Student: The target is a DUF3846 domain-containing protein from Eubacteriales: MTRCILIEPHKDAQIIFLEDTTYKTILSIIKGMIGRTPVAGMPNFYILADDEFLYKEGLEFNRRLDNYLFYGTLLVVNEDPDDPEAEGYISLTDEQVEWTMQNLGKAPDPSETPTEQEKMDYLKGAVSFYSF

The starting minibinder is: SEELRRRVVVLMAAIINLQNAVASIPKHGENAEIVKELAKKRLERLKKRYEEIEKLVKDSDEEDAKKAIKELKKILKELEEKL

A model of the two together, with the target as the first chain:
Amino acid sequence: MTRCILIEPHKDAQIIFLEDTTYKTILSIIKGMIGRTPVAGMPNFYILADDEFLYKEGLEFNRRLDNYLFYGTLLVVNEDPDDPEAEGYISLTDEQVEWTMQNLGKAPDPSETPTEQEKMDYLKGAVSFYSF
Amino acid sequence: SEELRRRVVVLMAAIINLQNAVASIPKHGENAEIVKELAKKRLERLKKRYEEIEKLVKDSDEEDAKKAIKELKKILKELEEKL
């Protein structure tokens, strides 16, 4: 059993235990091609999401972290530092759980949902090399 | 129109993101085929979106959007050959 944190839109973060953390299992949770977002100062700690989450229609806003916007279901995981190319993750440490609950734990107020303009400005930054 | 520009920006972001994802597909391992199949499905969805937006851009007078669509066509063709 591997301790992870599940964060669904409009819900508080939940500690969950997965029987395995294979790509197929995580795919069944994220339901899309999995992207990983690191957090500065948090080694081996990743927020997993559908990597189309900013531009795929139908995904609901979930969380803000620093300047990042997250949509859709999120899964917080710990990468094994001794085998970073392994197919699975290891349990979150107590420190990683505490950080997650402090920074991502509470579902945001509906008024915190990005406007379409905020979302577009964020996307334009991502494609600025091709900007017109 | 501003809506057309928004759709082009979204399409461009999606195609560039797929390009990066394809470059990261493992050569070997248990997940390589799963990731490749997901990338193929995503490419097919983006090709359909591209075709819809291309029609709108052709009927417009937005030269920047026309340039962007030409570049995206090249990237889509390259992705199709890799997958």

Tutor: Every structure and every effect on binding here comes from computational prediction, not measurement.

Student: What does V10→L do in the binder's first helix, where valine rests against target Y55?

Tutor: Predicted binding is essentially unchanged, so the starting design remains the reference. Leucine reaches target M120 instead, while binder A13 meets Y55. One hydrophobic contact seems to replace another.

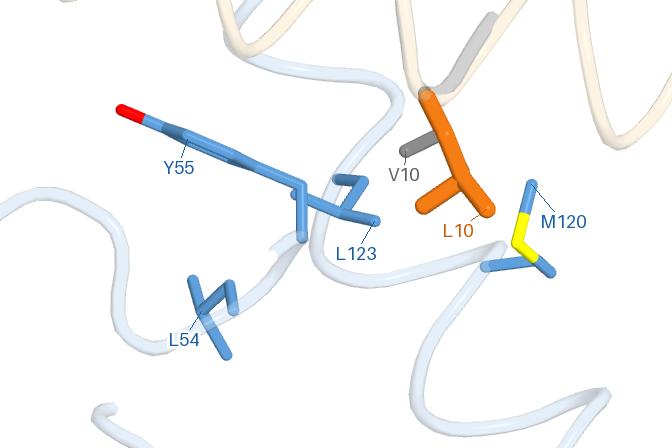
V10→L with target L54, Y55, M120 and L123; the old side chain is gray, the new one orange and the target blue. The close-ups each come from a single predicted structure, whose polar contacts are dashed; only those that persist from model to model count as bonds in the text.

Student: In the second helix, R42 touches target M33, forms salt bridges with D51 and E52, and hydrogen-bonds to Y55. What about R42→K?

Tutor: Predicted affinity decreases, and the mutant is dropped. It has no reliable placement on the target. Lysine keeps the charge, but probably cannot engage several partners as arginine's broad guanidinium group does.

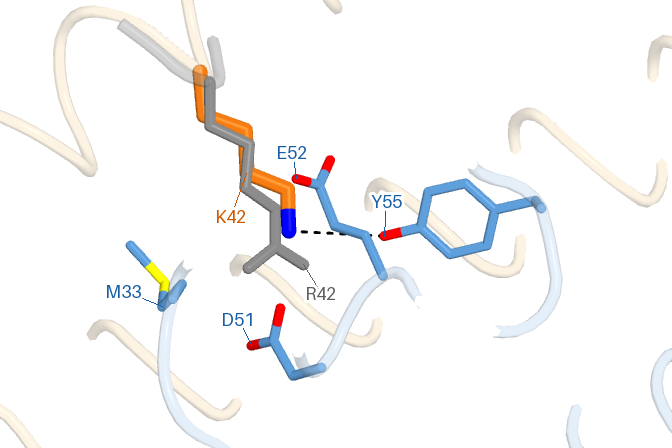
R42→K with target M33, D51, E52 and Y55.

Student: Next are N17→D and V35→I together. N17 hydrogen-bonds to target Y55 and the backbone of D51, while V35 lies against target Y23.

Tutor: Predicted binding is about the same, and neither is kept. Aspartate retains the Y55 bond but loses the backbone bond and puts a negative charge near D51. Isoleucine still touches Y23. Both may be tolerated, or their effects may cancel.

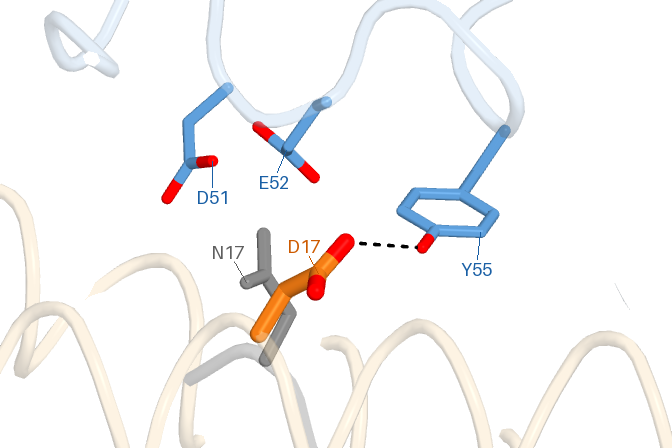
N17→D with target D51, E52 and Y55.

Student: What if R42→H replaces the arginine that pairs with target D51 and E52?

Tutor: Predicted binding is weaker, so arginine stays. The modelled complex is too uncertain to read contacts from. Histidine is shorter and mostly uncharged, which likely suits this acidic patch poorly.

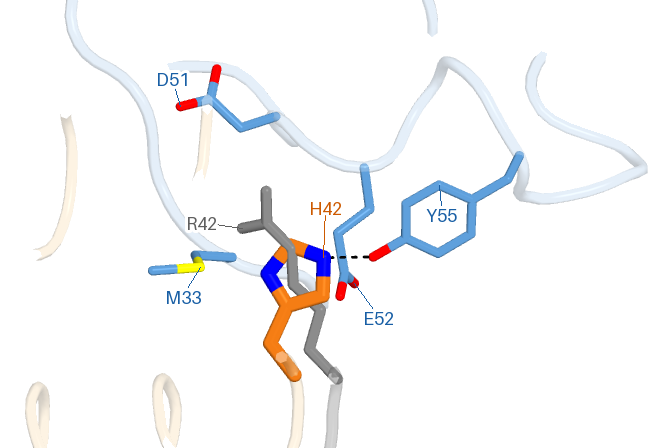
R42→H with target M33, D51, E52 and Y55.

Student: Consider V9→I with A13→V in the first helix. V9 sits against target M120, L123, K124 and F132; A13 only grazes Y55, L123 and V127.

Tutor: Predicted affinity increases, and this mutant becomes the reference. I9 keeps the same partners, while V13 settles against L123 and V127. The extra nonpolar bulk plausibly fills space along the target's helix, though neither mutation can be credited alone.

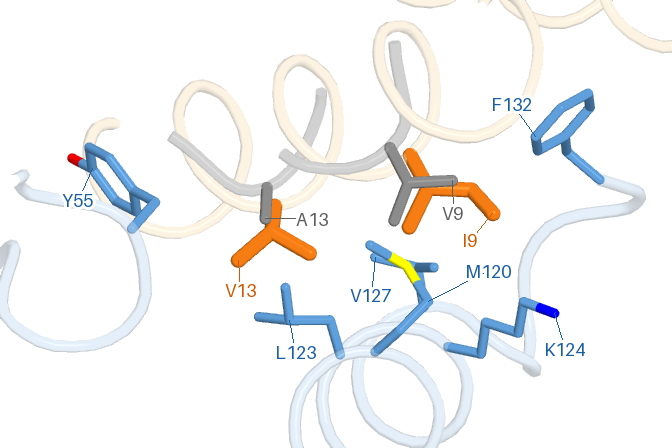
V9→I and A13→V with target Y55, M120, L123, K124, V127 and F132.

Student: I34, in the binder's second helix, leans on target Y23 and K24. How does I34→E fare?

Tutor: Predicted binding is much weaker, with no trustworthy bound arrangement, and I34 stays. Although glutamate could in principle pair with K24, the position apparently needs a nonpolar surface against the tyrosine.

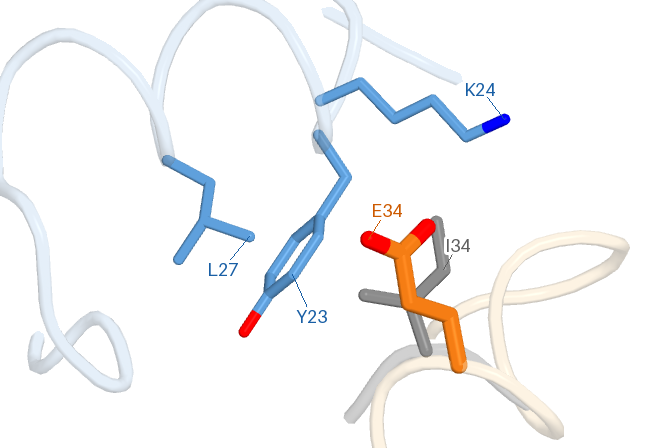
I34→E with target Y23, K24 and L27.

Student: And A14→E with R45→E? A14 touches target Y55, and R45 makes a salt bridge with target E52.

Tutor: Predicted affinity decreases sharply, so both are discarded. The binder's position is uncertain. Glutamate at 14 may crowd Y55, and reversing the charge at 45 could repel E52; either might be responsible.

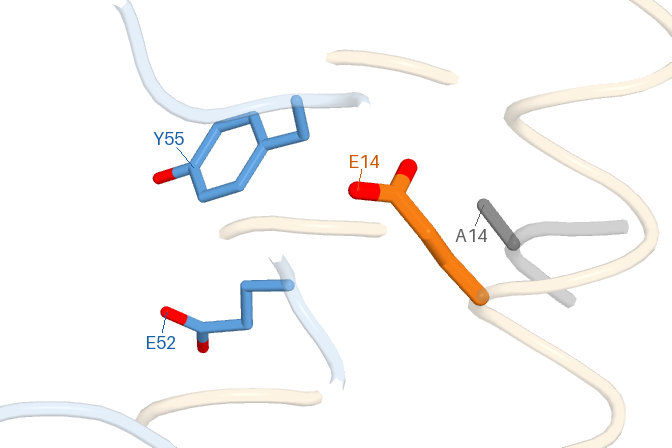
A14→E with target E52 and Y55.

Student: Suppose R42→H comes with N31→V. N31 contacts target Y23 and E87, and R42 bridges to D51 and E52.

Tutor: Predicted binding is weaker, and the reference holds. This time the contacts are readable: V31 keeps both neighbours, and H42 hydrogen-bonds to E52, but the salt bridges are gone. New contacts elsewhere, such as binder L18 with target M33, do not make up the difference. The earlier histidine result suggests that losing arginine is the main cost.

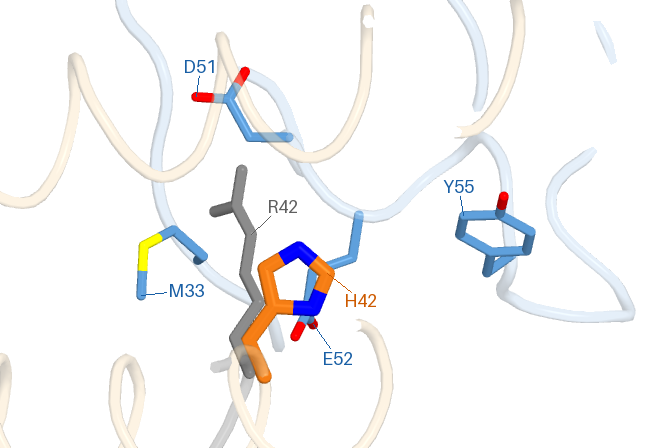
R42→H with target M33, D51, E52 and Y55.

Student: What happens with E30→P and L38→E? E30, in a binder loop, pairs with target K24, while L38 nestles against target Y23, L27 and M33.

Tutor: There is a large decrease in predicted affinity, and neither is carried forward. No dependable pose emerges. Putting a charge in that hydrophobic patch is a likely cause, but proline also removes a salt bridge and could distort the loop.

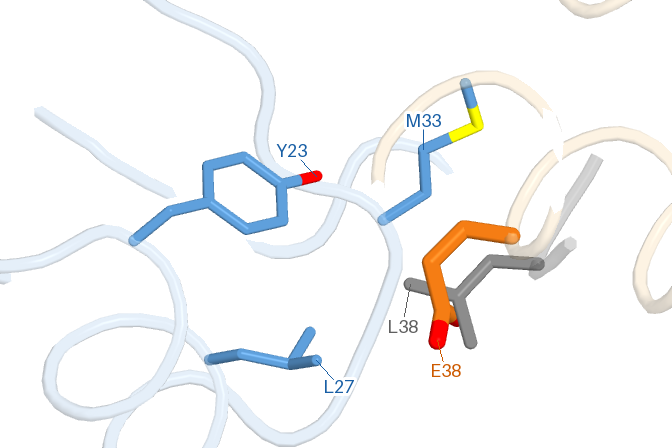
L38→E with target Y23, L27 and M33.

Student: Now K27→E with N31→S. Binder K27 is in a loop with no consistent target contact, and N31 touches target Y23 and E87.

Tutor: Predicted binding is stronger, making this the new reference. S31 stays against Y23 and hydrogen-bonds to E87, and binder V35 gains target M33, although the salt bridge from E30 to K24 and the bond from R42 to Y55 disappear. The small hydroxyl side chain may fit well beside E87. E27 makes no lasting contact, but an indirect contribution remains possible.

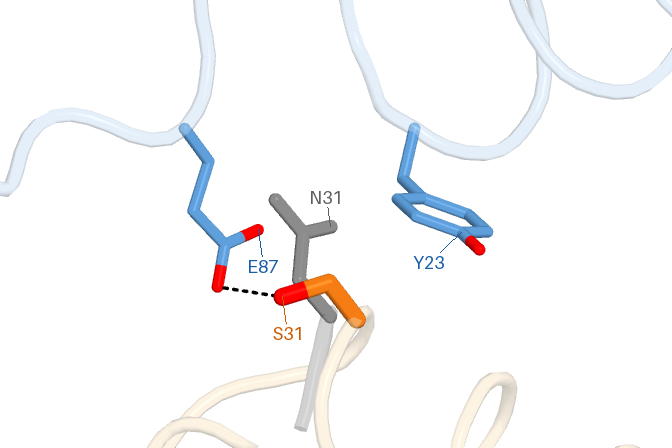
N31→S with target Y23 and E87.

Student: N20 has no regular partner on the target. What does N20→P do in the first helix?

Tutor: Predicted affinity increases, and proline joins the reference. It has no steady partner either. Elsewhere, binder S31, L38 and A39 gain contact with target E87, Y23 and M33, respectively, while N17 loses its bond to the D51 backbone and V35 leaves M33. Proline often bends helices and may reposition the binder slightly, but the contacts offer no direct explanation.

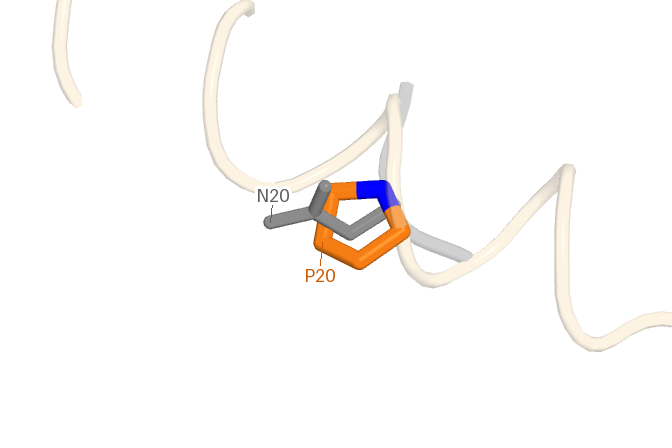
N20→P, with no target residue close enough to be drawn.

Student: V35 rests on target Y23. How about V35→Y?

Tutor: Predicted binding is far weaker, so valine remains. Tyrosine touches both Y23 and M33, but binder L38 loses M33 and S31 sits less snugly against E87. The large ring probably disturbs its neighbours' fit.

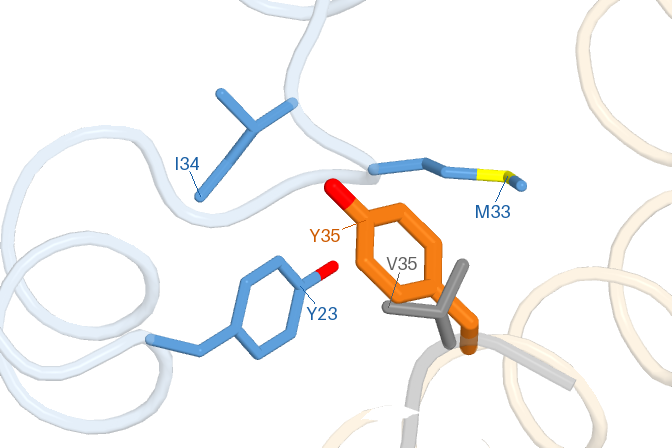
V35→Y with target Y23, M33 and I34.

Student: Take I16→V with A65→V. I16 contacts target Y130, and A65, in the third helix, just brushes target F132.

Tutor: Predicted affinity hardly moves, and the reference is unchanged. V16 no longer reaches Y130, while V65 meets F132. The loss and gain may balance, or both may be minor.

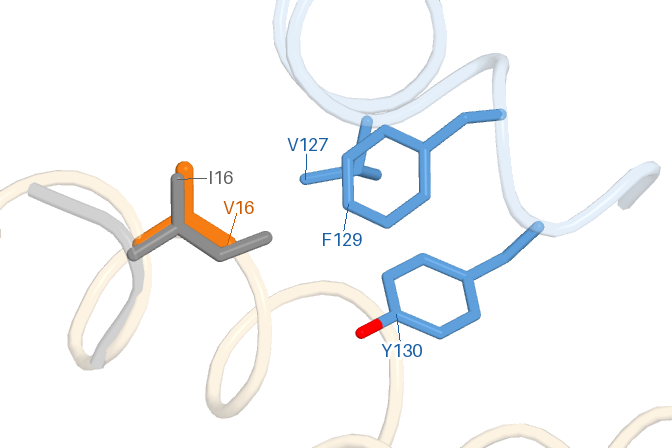
I16→V with target V127, F129 and Y130.

Student: What of S31→K with R42→W? S31 touches target Y23 and hydrogen-bonds to E87; R42 engages D51, E52 and Y55.

Tutor: Predicted binding is much weaker, and both are set aside. K31 touches Y23 but loses E87, despite their opposite charges. W42 lies against M33, D51, E52 and Y55 without salt bridges or hydrogen bonds, and binder I16, L38 and A39 each lose a partner. Bulk seems a poor substitute for precise polar bonds, though the damage cannot be divided between the mutations.

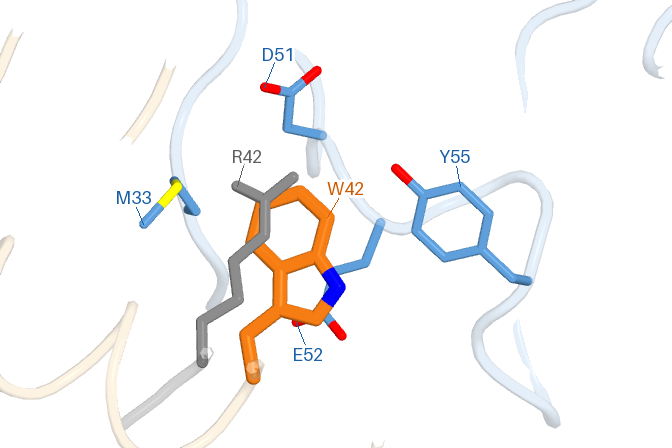
R42→W with target M33, D51, E52 and Y55.

Student: And L38→D with A39→G? L38 covers target Y23, L27 and M33, and A39 also touches M33.

Tutor: Predicted affinity decreases steeply, leaving the reference in place. The binder cannot be positioned with confidence. As with glutamate, an acid at 38 probably clashes with the nonpolar surroundings, while glycine removes a methyl group and may loosen the helix.

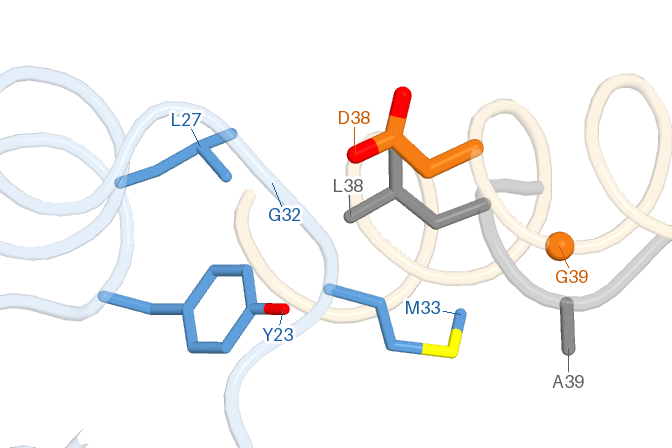
L38→D and A39→G with target Y23, L27, G32 and M33.

Student: What does V35→A do to the valine's contact with target Y23?

Tutor: Predicted binding is far weaker, so it is not kept. Alanine still touches Y23, but L38 loses that tyrosine and S31 loses its backbone hydrogen bond to E87. Since tyrosine at 35 also fares badly and isoleucine appears tolerated, a medium-sized branched side chain seems to hold this region in place.

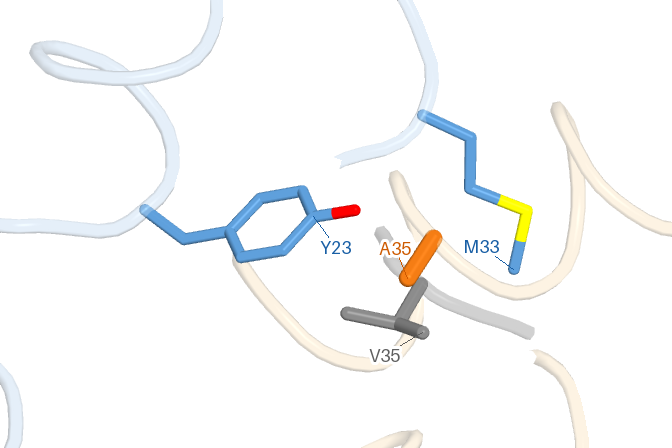
V35→A with target Y23 and M33.

Student: Which design comes out best overall?

Tutor: The one combining V9→I, A13→V, N20→P, K27→E and N31→S. Its predicted binding is much stronger than the starting design's, and its interface is modelled with confidence.

Its sequence is: SEELRRRVIVLMVAIINLQPAVASIPEHGESAEIVKELAKKRLERLKKRYEEIEKLVKDSDEEDAKKAIKELKKILKELEEKL

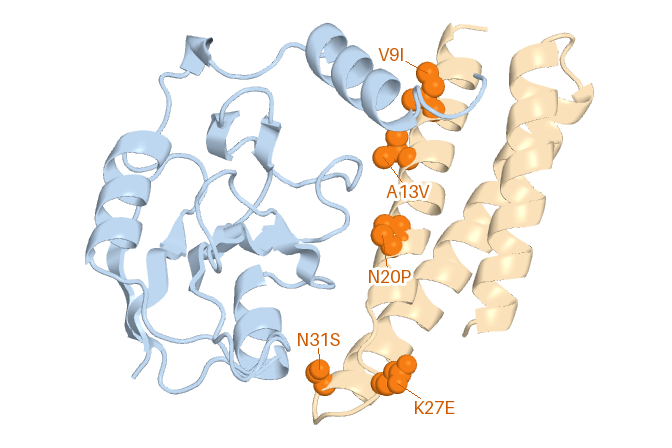
The whole final complex, with the target pale blue, the binder pale orange and side chains that differ from the start as orange spheres.

Student: So what does this target want from a binder?

Tutor: The predictions favor two hydrophobic patches supported by specific polar bonds. On the binder's first helix, I9, M12 and V13 cover the target surface running from M120 to F132, while V10, V13 and A14 meet Y55. On the second, I34, V35, L38 and A39 cover target Y23, L27 and M33, with valine or perhaps isoleucine best suited to 35.

For the polar bonds, they favor arginine at 42 facing target D51 and E52, with R45 alongside, and serine at 31 beside E87, although the evidence for 31 and 45 comes from paired mutations. Proline at 20 helps predicted binding, apparently indirectly.

They disfavor lysine, histidine and probably tryptophan at 42, very small or bulky residues at 35, and glutamate at 34. Acids at 14, 38 and 45 also look risky, though each appears only alongside another mutation.